# A nanobody on the strands of a PepSY-like domain

Our target is a beta-lactamase-inhibitor-like, PepSY-like domain-containing protein from Chitinophagaceae, and the sequence shown may be one domain of it. The binder is a nanobody, a single antibody domain that reaches its target mostly through three loops, CDR1, CDR2 and CDR3. Everything said here about structure and binding is inferred by computation; none of it has been observed at the bench.

Target sequence: MKKVIAILTAAVIATSTYAFSPSGTFSPFDPNEKVLKAFNETFSTATEVRWEEFPKYFAVSFVSGGIRSKVNYDKEGNMISSLRYYNPQLLPLYILNKVSQENPKKKLFGVTEVTVGGNIAYYIKLEDNNCWYTVKVDGDGNTQTVEKYKKV

Starting nanobody: QVQLVESVGGLVQPGDSLRLSCAASGPDFSIYVMAWFRQVPGKEREFVSHINVFGITDYADSVEGRFTISRDSAKRTVYLQMNTLAPEDTAAYYCAATLNYPYGEYAPEDFASWGQGTLVTVSS

A model of the two together, with the target as the first chain:
């Protein structure tokens, strides 16, 4: 069973009869002190913050610097994984150039960046007139088309 | 949210092999952690295997060396190859998916999407 810890600032005005209605800046659904400190120190300007609690970690979804992100912290406040969604312009330039050169008739329109432990991969969304594509770039810079969908 | 459908399971003899498949629909299949769980009536679901986005796999001790998880992104399918089946492998098998990338041991709570399950029976 999945527990969802949500910081509901708007719920201060809502009916307090619900089991998870928070009040003020304090909420029973906040992560532990170590995790909250780690998050606030790194992502001090984050907005749209939503927490989920799991047996061995906390997951947080948020927006920072215009980038929608999801991060998992262990219970000690260490970041263990992340997802980030951003525009291809924010890719490392060597990756942007390589994928563009390998796909000259396609438009890059999105990036999903994944980290787990010390491993990173980029899932780059491309399109042409007929199809949507996903190109994976691993930590060594190797590319592979991993998804293809027809538009029609 | 990804939708998952397992293949039909089966009734097999001890020592037989069986391959389960799980078809995924919805966007972004390639970034999901995919897993198999199983459940014997009256017990909690137990972890069987997972494969993460980097192709790293893990197995419960009870199936290691006999079961193999794999994925085919082009077909949006995850597989569980089950070899050397024994009566204790009899269970309902569930495919699961998550965008939460836990580290270490996996629990059912880590997974947001589940298939309906498929029964595998190994004769005793």
């Amino acid at each position: 069973m999945k527990k969802v810890i949500a910081i509901l600032t708007a719920a201060v005005i809502a009916t307090s009869t619900y089991a998870f209605s928070p009040s003020g800046t304090f909420s029973p659904f906040d992560p532990n002190e170590k995790v909250l400190k780690a998050f606030n120190e790194t992502f001090s300007t984050a907005t749209e913050v939503r927490w989920e609690e799991f047996p061995k970690y906390f997951a947080v979804s948020f927006v920072s610097g215009g980038i929608r992100s999801k991060v998992n912290y262990d219970k000690e406040g260490n970041m263990i994984s992340s997802l980030r969604y951003y525009n291809p312009q924010l890719l490392p330039l060597y990756i942007l150039n390589k994928v563009s050169q390998e796909n000259p008739k396609k438009k890059l329109f999105g990036v999903t960046e994944v980290t787990v432990g010390g491993n990173i991969a980029y899932y780059i969304k491309l399109e042409d007139n007929n199809c949507w594509y996903t190109v994976k770039v691993d930590g060594d810079g190797n590319t592979q088309t991993v998804e293809k969908y027809k538009k029609v | 949210q990804v939708q998952l459908v397992e293949s039909v399971g089966g009734l097999v003899q001890p020592g037989d092999s069986l391959r389960l498949s799980c078809a995924a629909s919805g966007p972004d299949f390639s970034i999901y952690v995919m897993a198999w769980f199983r459940q014997v009536p009256g017990k909690e679901r137990e972890f069987v295997s997972h494969i993460n986005v980097f192709g790293i796999t893990d197995y419960a001790d009870s199936v290691e060396g006999r079961f193999t998880i794999s994925r085919d992104s082009a077909k949006r399918t995850v597989y569980l190859q089950m070899n050397t089946l024994a009566p204790e492998d009899t269970a309902a098998y569930y495919c699961a998916a998550t965008l939460n990338y836990p580290y270490g041991e996996y629990a059912p709570e880590d997974f947001a999407s589940w298939g309906q399950g498929t029964l595998v029976t190994v004769s005793s």

Residues are numbered sequentially along each chain as shown.

## The site and the starting contacts

The site is mostly strand surface. It offers the binder aromatic residues such as F54, Y57 and Y123, a greasy stretch around L83, V114 and V116, and charged residues including K70, K125 and E147.

In the starting model, the binder's CDR1 places D28 in a salt bridge with target K125, while S30 and I31 lie against target Y123. From CDR2, binder F54 covers target V116, N119, I120 and A121. In the framework, binder R76 hydrogen-bonds to target Y149. CDR3 does much of the rest: N100 hydrogen-bonds to target K70, Y101 sits over the greasy stretch, and P102 and D110 both meet target Y57.

## The centre of CDR3

We begin with the mutation Y101K. With Y101K in place, the binder is predicted to underperform the working design by a wide margin, so Y101 stays. In the working design, this tyrosine lies against target S81, L83, V114 and V116, and its backbone hydrogen-bonds to N72 and S81. With lysine, the modelling settles on no dependable placement, so there are no new contacts to read. A likely reason is that a positive charge finds no partner among these mostly apolar neighbours.

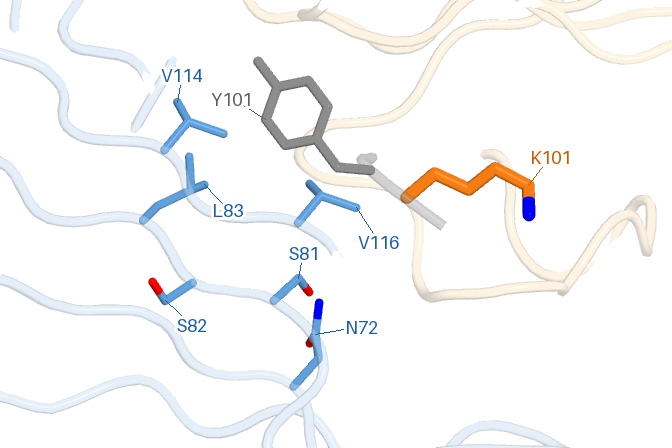
Close-up of Y101K, old side chain gray and new one orange, with target residues N72, S81, S82, L83, V114 and V116 in blue. Here and below, any dashes link polar atoms that lie close in one sampled model; the discussion ignores those that don't recur across predictions.

## CDR1, with the far side of CDR3

The next variant carries two mutations, S30A in CDR1 and A107V in CDR3. The predicted affinity of the S30A + A107V variant, set against the working design, comes out ahead, and both changes are carried forward. A30 gives up the serine side chain's hydrogen bond to target E147 but keeps the backbone one, and it still rests on Y123 and E147, now touching V146 too. V107 gains a contact with target P55, where alanine had no steady one. Extra apolar contact may help, but the two mutations arrive together, so neither can claim the gain.

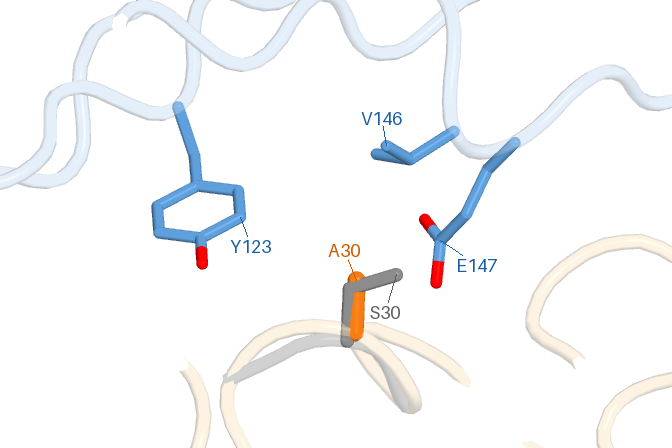
Close-up of S30A, old side chain gray and new one orange, with target residues Y123, V146 and E147 in blue.

Still in CDR1, we try P27L. The binder bearing P27L is predicted to engage the target less tightly than the working design does, and P27 is retained. Neither the proline nor the leucine makes a steady contact with the target, and the one change nearby is a gain, a backbone hydrogen bond from binder V53 to target Y123. The contacts therefore don't explain the loss. Proline is the more rigid residue, so a change in the loop itself is possible, but that is a guess.

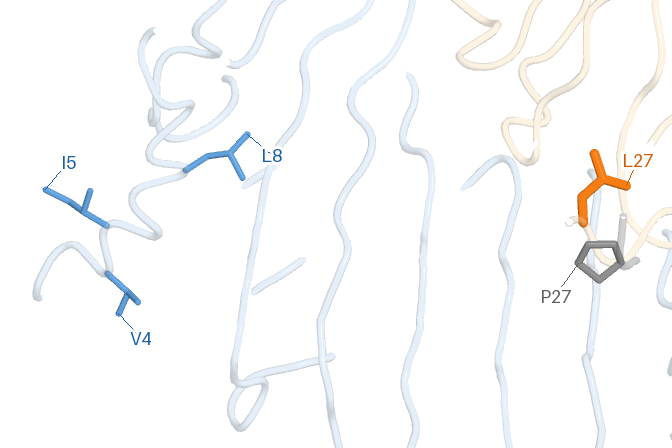
Close-up of P27L, old side chain gray and new one orange, with target residues V4, I5 and L8 in blue.

## Along CDR3, from L99 to P102

Now N100Y, just before the central tyrosine. With N100Y in place, the binder is expected to fall far behind the working design, so N100 remains. The asparagine touches target F54 and Y57 and hydrogen-bonds to K70. The tyrosine keeps Y57 and picks up I80, but loses F54 and the bond to K70. The whole pose shifts, and neighbouring Y101 loses its backbone bond to S81. The larger aromatic ring probably doesn't fit where a compact polar side chain did.

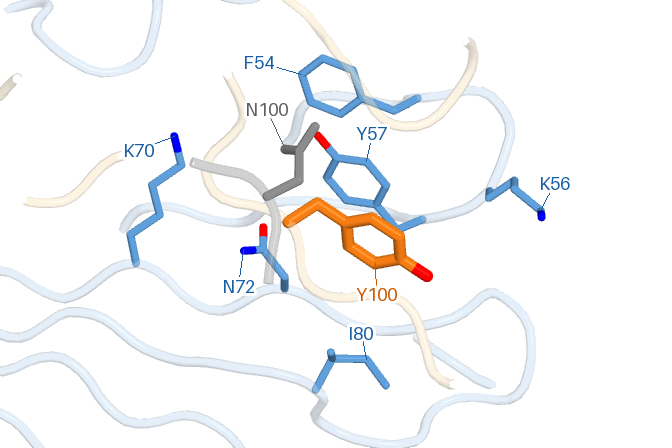
Close-up of N100Y, old side chain gray and new one orange, with target residues F54, K56, Y57, K70, N72 and I80 in blue.

Back to position 101, this time with Y101W. The predicted affinity of the Y101W variant, set against the working design, comes out far behind, and the tyrosine stays. On paper the tryptophan looks well placed: it touches target S81, L83, V114 and V116. Its backbone, though, now bonds to N72 instead of S81. Contact count alone doesn't account for the drop; the bulk of the larger ring may force an awkward fit.

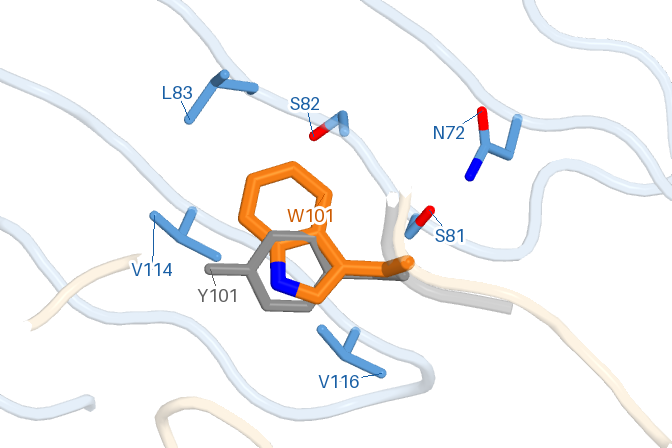
Close-up of Y101W, old side chain gray and new one orange, with target residues N72, S81, S82, L83, V114 and V116 in blue.

The same position takes a smaller greasy side chain in Y101L. The binder bearing Y101L is modelled as engaging the target less tightly than the working design does, and again Y101 stays. The leucine's backbone bonds to both N72 and S81, and its side chain reaches S81 and L83. It loses V114 and V116, however, and the pose shifts. Leucine is apolar but lacks the tyrosine's reach, which may be why it leaves those valines uncovered.

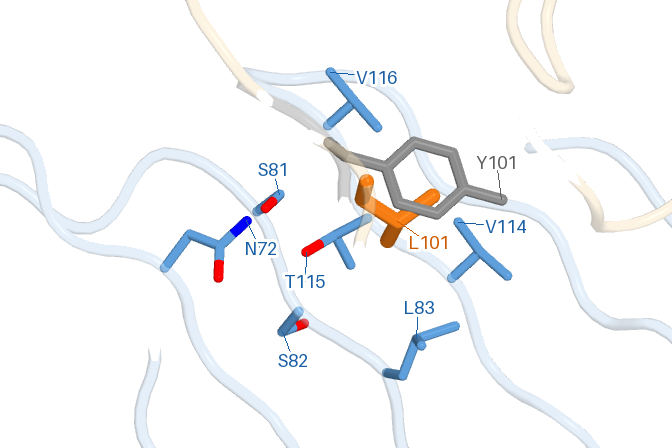
Close-up of Y101L, old side chain gray and new one orange, with target residues N72, S81, S82, L83, V114, T115 and V116 in blue.

One step back along the loop is L99Y. With L99Y in place, the binder is predicted to do worse than the working design, so L99 is kept. The leucine only grazes target L83, while the tyrosine lies squarely against it. That local gain comes with a shifted pose, and binder N100 loses its contact with Y57. The bulkier side chain may be pushing its neighbours out of position.

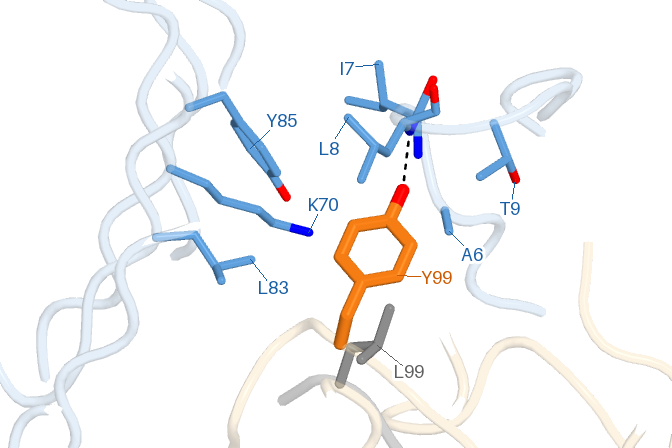
Close-up of L99Y, old side chain gray and new one orange, with target residues A6, I7, L8, T9, K70, L83 and Y85 in blue.

On the other side of Y101, we test P102I. The predicted affinity of the P102I variant, set against the working design, comes out ahead, and I102 is carried forward. Proline and isoleucine both rest on target Y57. Around them, Y101 regains its contact with S81, while binder E105 loses a salt bridge with target K56. Isoleucine's larger apolar side chain probably suits the face of Y57 better.

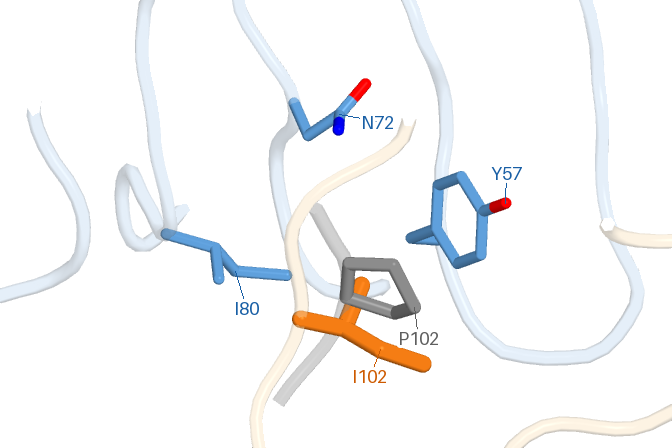
Close-up of P102I, old side chain gray and new one orange, with target residues Y57, N72 and I80 in blue.

## CDR2, then the later part of CDR3

In CDR2 we turn to G55D. The binder bearing G55D is predicted to hold the target about as tightly as the working design does, and G55 stays. Neither residue has a steady contact with the target. Binder N100 gains a hydrogen bond to Y57, yet the prediction barely moves. A charge here seems tolerated, plausibly because the position lies clear of the target.

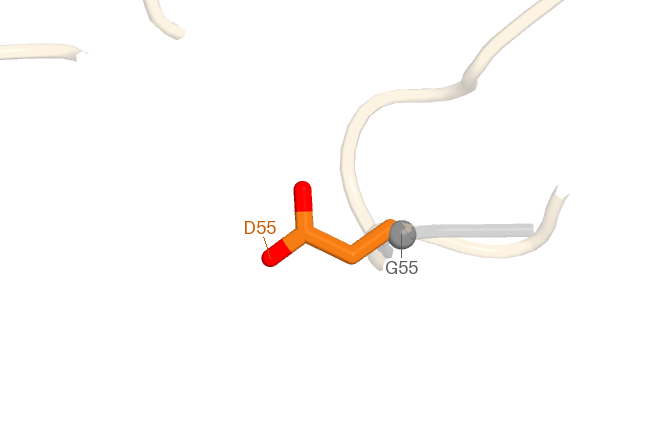
Close-up of G55D, old side chain gray and new one orange, with no target residue close enough to be drawn.

Y103F removes a single hydroxyl from CDR3. With Y103F in place, the binder appears to match the working design in the prediction, and Y103 is kept. Both side chains touch target V116 and G117, and the phenylalanine adds I80. The tyrosine shows no hydrogen bond to the target here, so its hydroxyl is probably dispensable while the aromatic ring does the work.

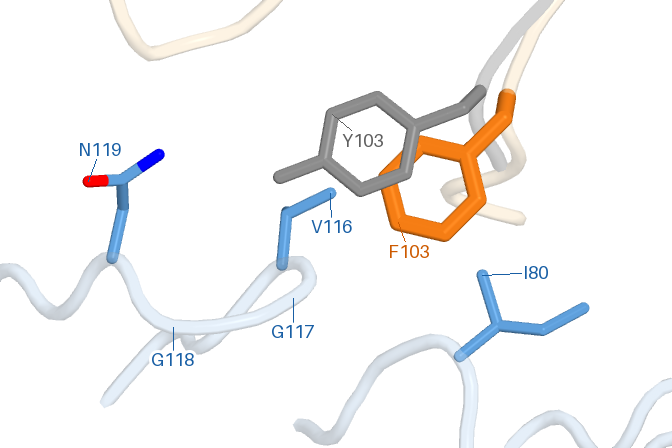
Close-up of Y103F, old side chain gray and new one orange, with target residues I80, V116, G117, G118 and N119 in blue.

Near the end of the loop comes D110A. The predicted affinity of the D110A variant, set against the working design, comes out far behind, so D110 stays. The aspartate touches target Y57 and hydrogen-bonds to it. With alanine, the model offers no trustworthy placement of the binder. Alanine cannot make a side-chain hydrogen bond, and losing that polar anchor may be part of the cost.

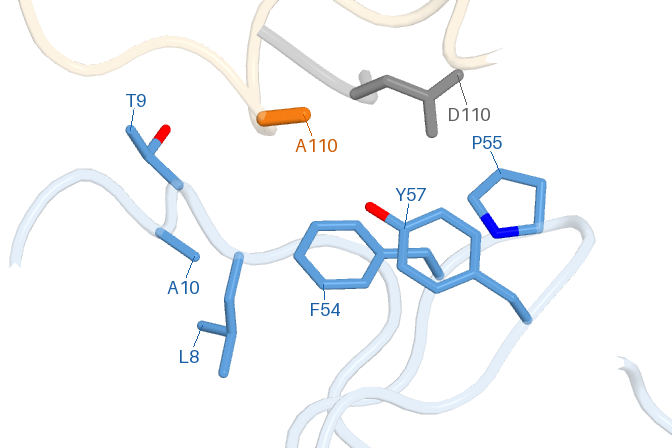
Close-up of D110A, old side chain gray and new one orange, with target residues L8, T9, A10, F54, P55 and Y57 in blue.

The next variant pairs G26D in CDR1 with E109R in CDR3. The binder bearing G26D + E109R is predicted to engage the target less tightly than the working design does, and neither mutation is kept. G26 only brushes target Y149, and D26 has no steady contact. E109 lies against P55, whereas R109 ends up with faint contacts around W132 and Y149 to V152, in a different pose altogether. That stretch includes K150 and K151, poor company for an arginine, since like charges repel. Still, the pair cannot be untangled.

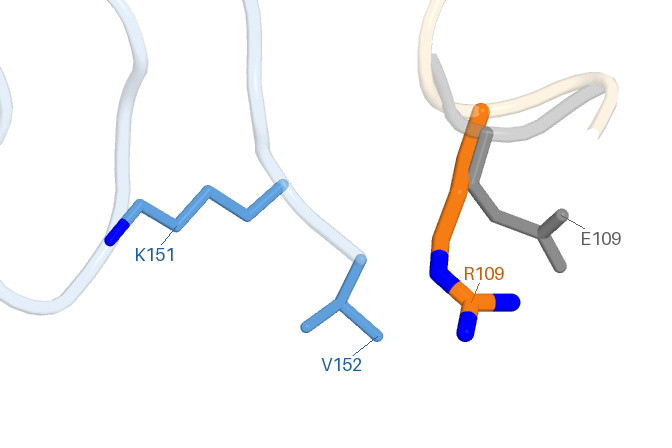
Close-up of E109R, the old binder laid onto the new pose, old side chain gray and new one orange, with target residues K151 and V152 in blue.

## Position 101 again, and its surroundings

We return to the middle of CDR3 with Y101Q. With Y101Q in place, the binder is predicted to outbind the working design, and Q101 is carried forward. The glutamine keeps the backbone hydrogen bond to target S81 and the contacts with S81 and V116, but gives up L83 and V114. Binder V53 now covers V114 and Y123, and N100 gains a hydrogen bond to Y57. In exchange, the backbone bonds from A30 to E147 and from V53 to K136 disappear, as does N100's contact with F54. An uncharged polar side chain may suit this mixed patch, leaving room for its neighbours to settle.

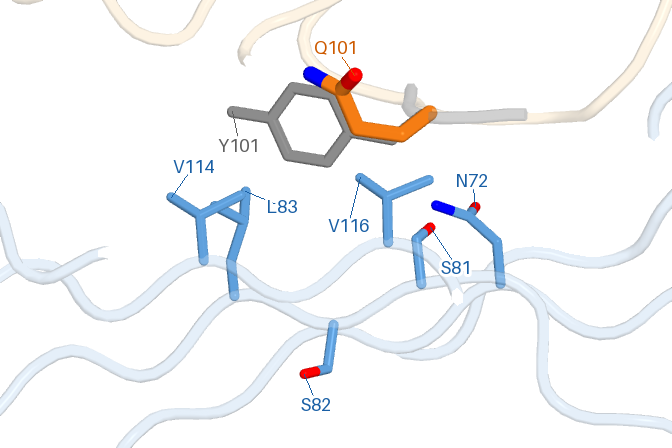
Close-up of Y101Q, old side chain gray and new one orange, with target residues N72, S81, S82, L83, V114 and V116 in blue.

In CDR1, D28E lengthens an acid. The predicted affinity of the D28E variant, set against the working design, comes out about even, and D28 stays. The aspartate forms a salt bridge with target K125; the glutamate instead hydrogen-bonds to Y85. One polar contact seems to stand in for the other.

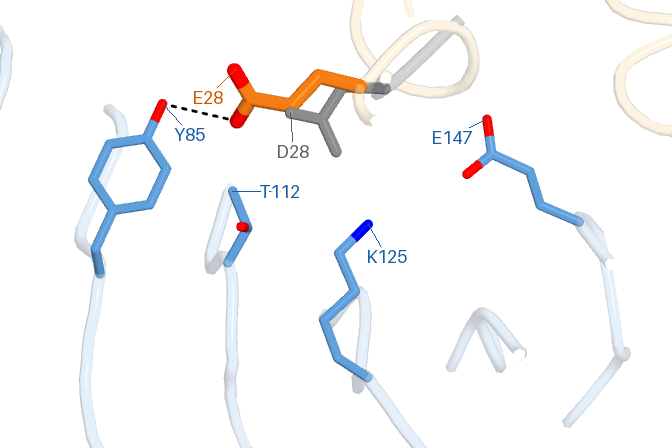
Close-up of D28E, old side chain gray and new one orange, with target residues Y85, T112, K125 and E147 in blue.

F111Y adds a hydroxyl near the end of CDR3. The binder bearing F111Y is predicted to engage the target far less tightly than the working design does, so F111 remains. Neither side chain steadily touches the target. Elsewhere, V53 loses V114 and Y123, and N100 loses N72, while A30, V53 and Q101 each gain a contact. That mixed exchange doesn't explain so large a drop. The added polar group may disturb the binder's own packing, though the contacts cannot show it.

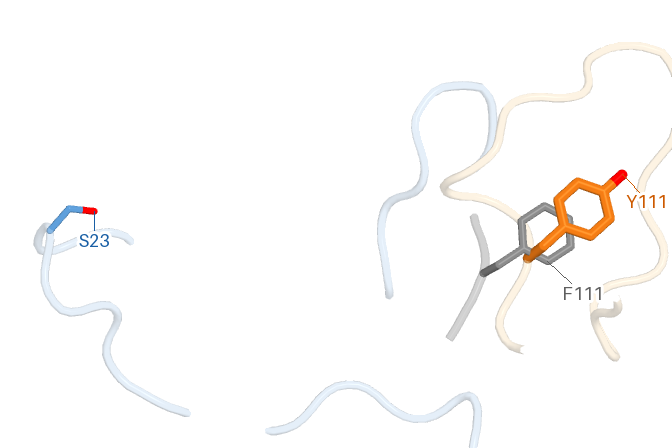
Close-up of F111Y, old side chain gray and new one orange, with target residue S23 in blue.

We finish with M34I, in CDR1. With M34I in place, the binder is expected to perform about as well as the working design, and M34 is kept. Neither residue has a steady target contact, and swapping one apolar side chain for another appears to change little.

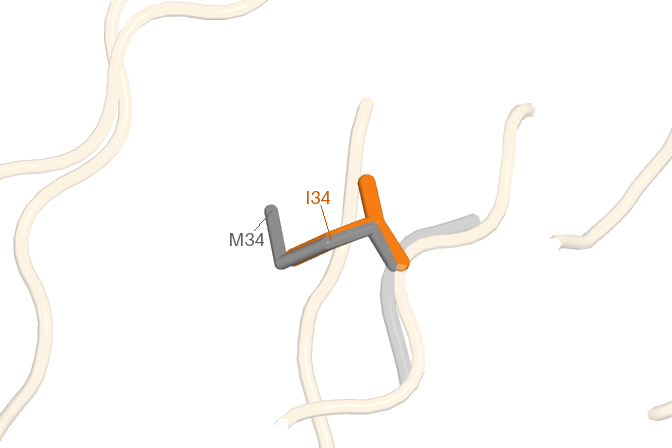
Close-up of M34I, old side chain gray and new one orange, with no target residue close enough to be drawn.

## The whole interface

The best design overall is the one carrying S30A + A107V + P102I + Y101Q, and it is predicted to bind far better than the starting nanobody.

Final nanobody: QVQLVESVGGLVQPGDSLRLSCAASGPDFAIYVMAWFRQVPGKEREFVSHINVFGITDYADSVEGRFTISRDSAKRTVYLQMNTLAPEDTAAYYCAATLNQIYGEYVPEDFASWGQGTLVTVSS

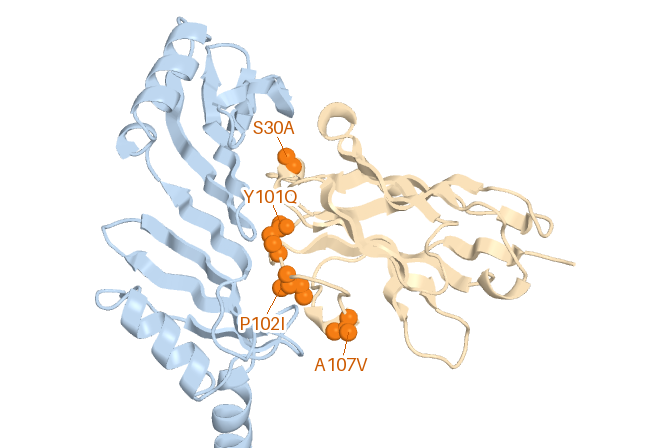
The whole final complex, target pale blue and binder pale orange, with the side chains that differ from the start as orange spheres.

## What this target wants from a binder

The predictions favor a CDR3 with small or medium side chains at its centre. At binder position 101, over target S81 and V116, they prefer an uncharged polar glutamine; tyrosine is workable, leucine worse, and lysine and tryptophan much worse. Position 100 wants a compact polar asparagine that can reach K70 and Y57, not a tyrosine. Position 102 favors isoleucine over proline against Y57, and position 110 wants its aspartate beside that same tyrosine. At 103, an aromatic ring suffices, with or without a hydroxyl.

In CDR1, an acid at position 28 suits the surroundings of K125 and Y85, and aspartate and glutamate look interchangeable. Alanine at 30 and valine at 107 are favored as a pair, their separate shares unknown. Binder I31, V53, F54 and R76 also hold contacts in the final model, but no mutation tests them.

What to avoid is bulk at 99 and 100, and changes to P27 or F111, which matter in the predictions without steadily touching the target. G26D and E109R are disfavored together, with the blame unassigned. Positions 34 and 55 tolerate the one change tried at each. The broader lesson is that adding contact at one residue isn't enough: Y101W and L99Y both do so, and both are predicted to bind less well.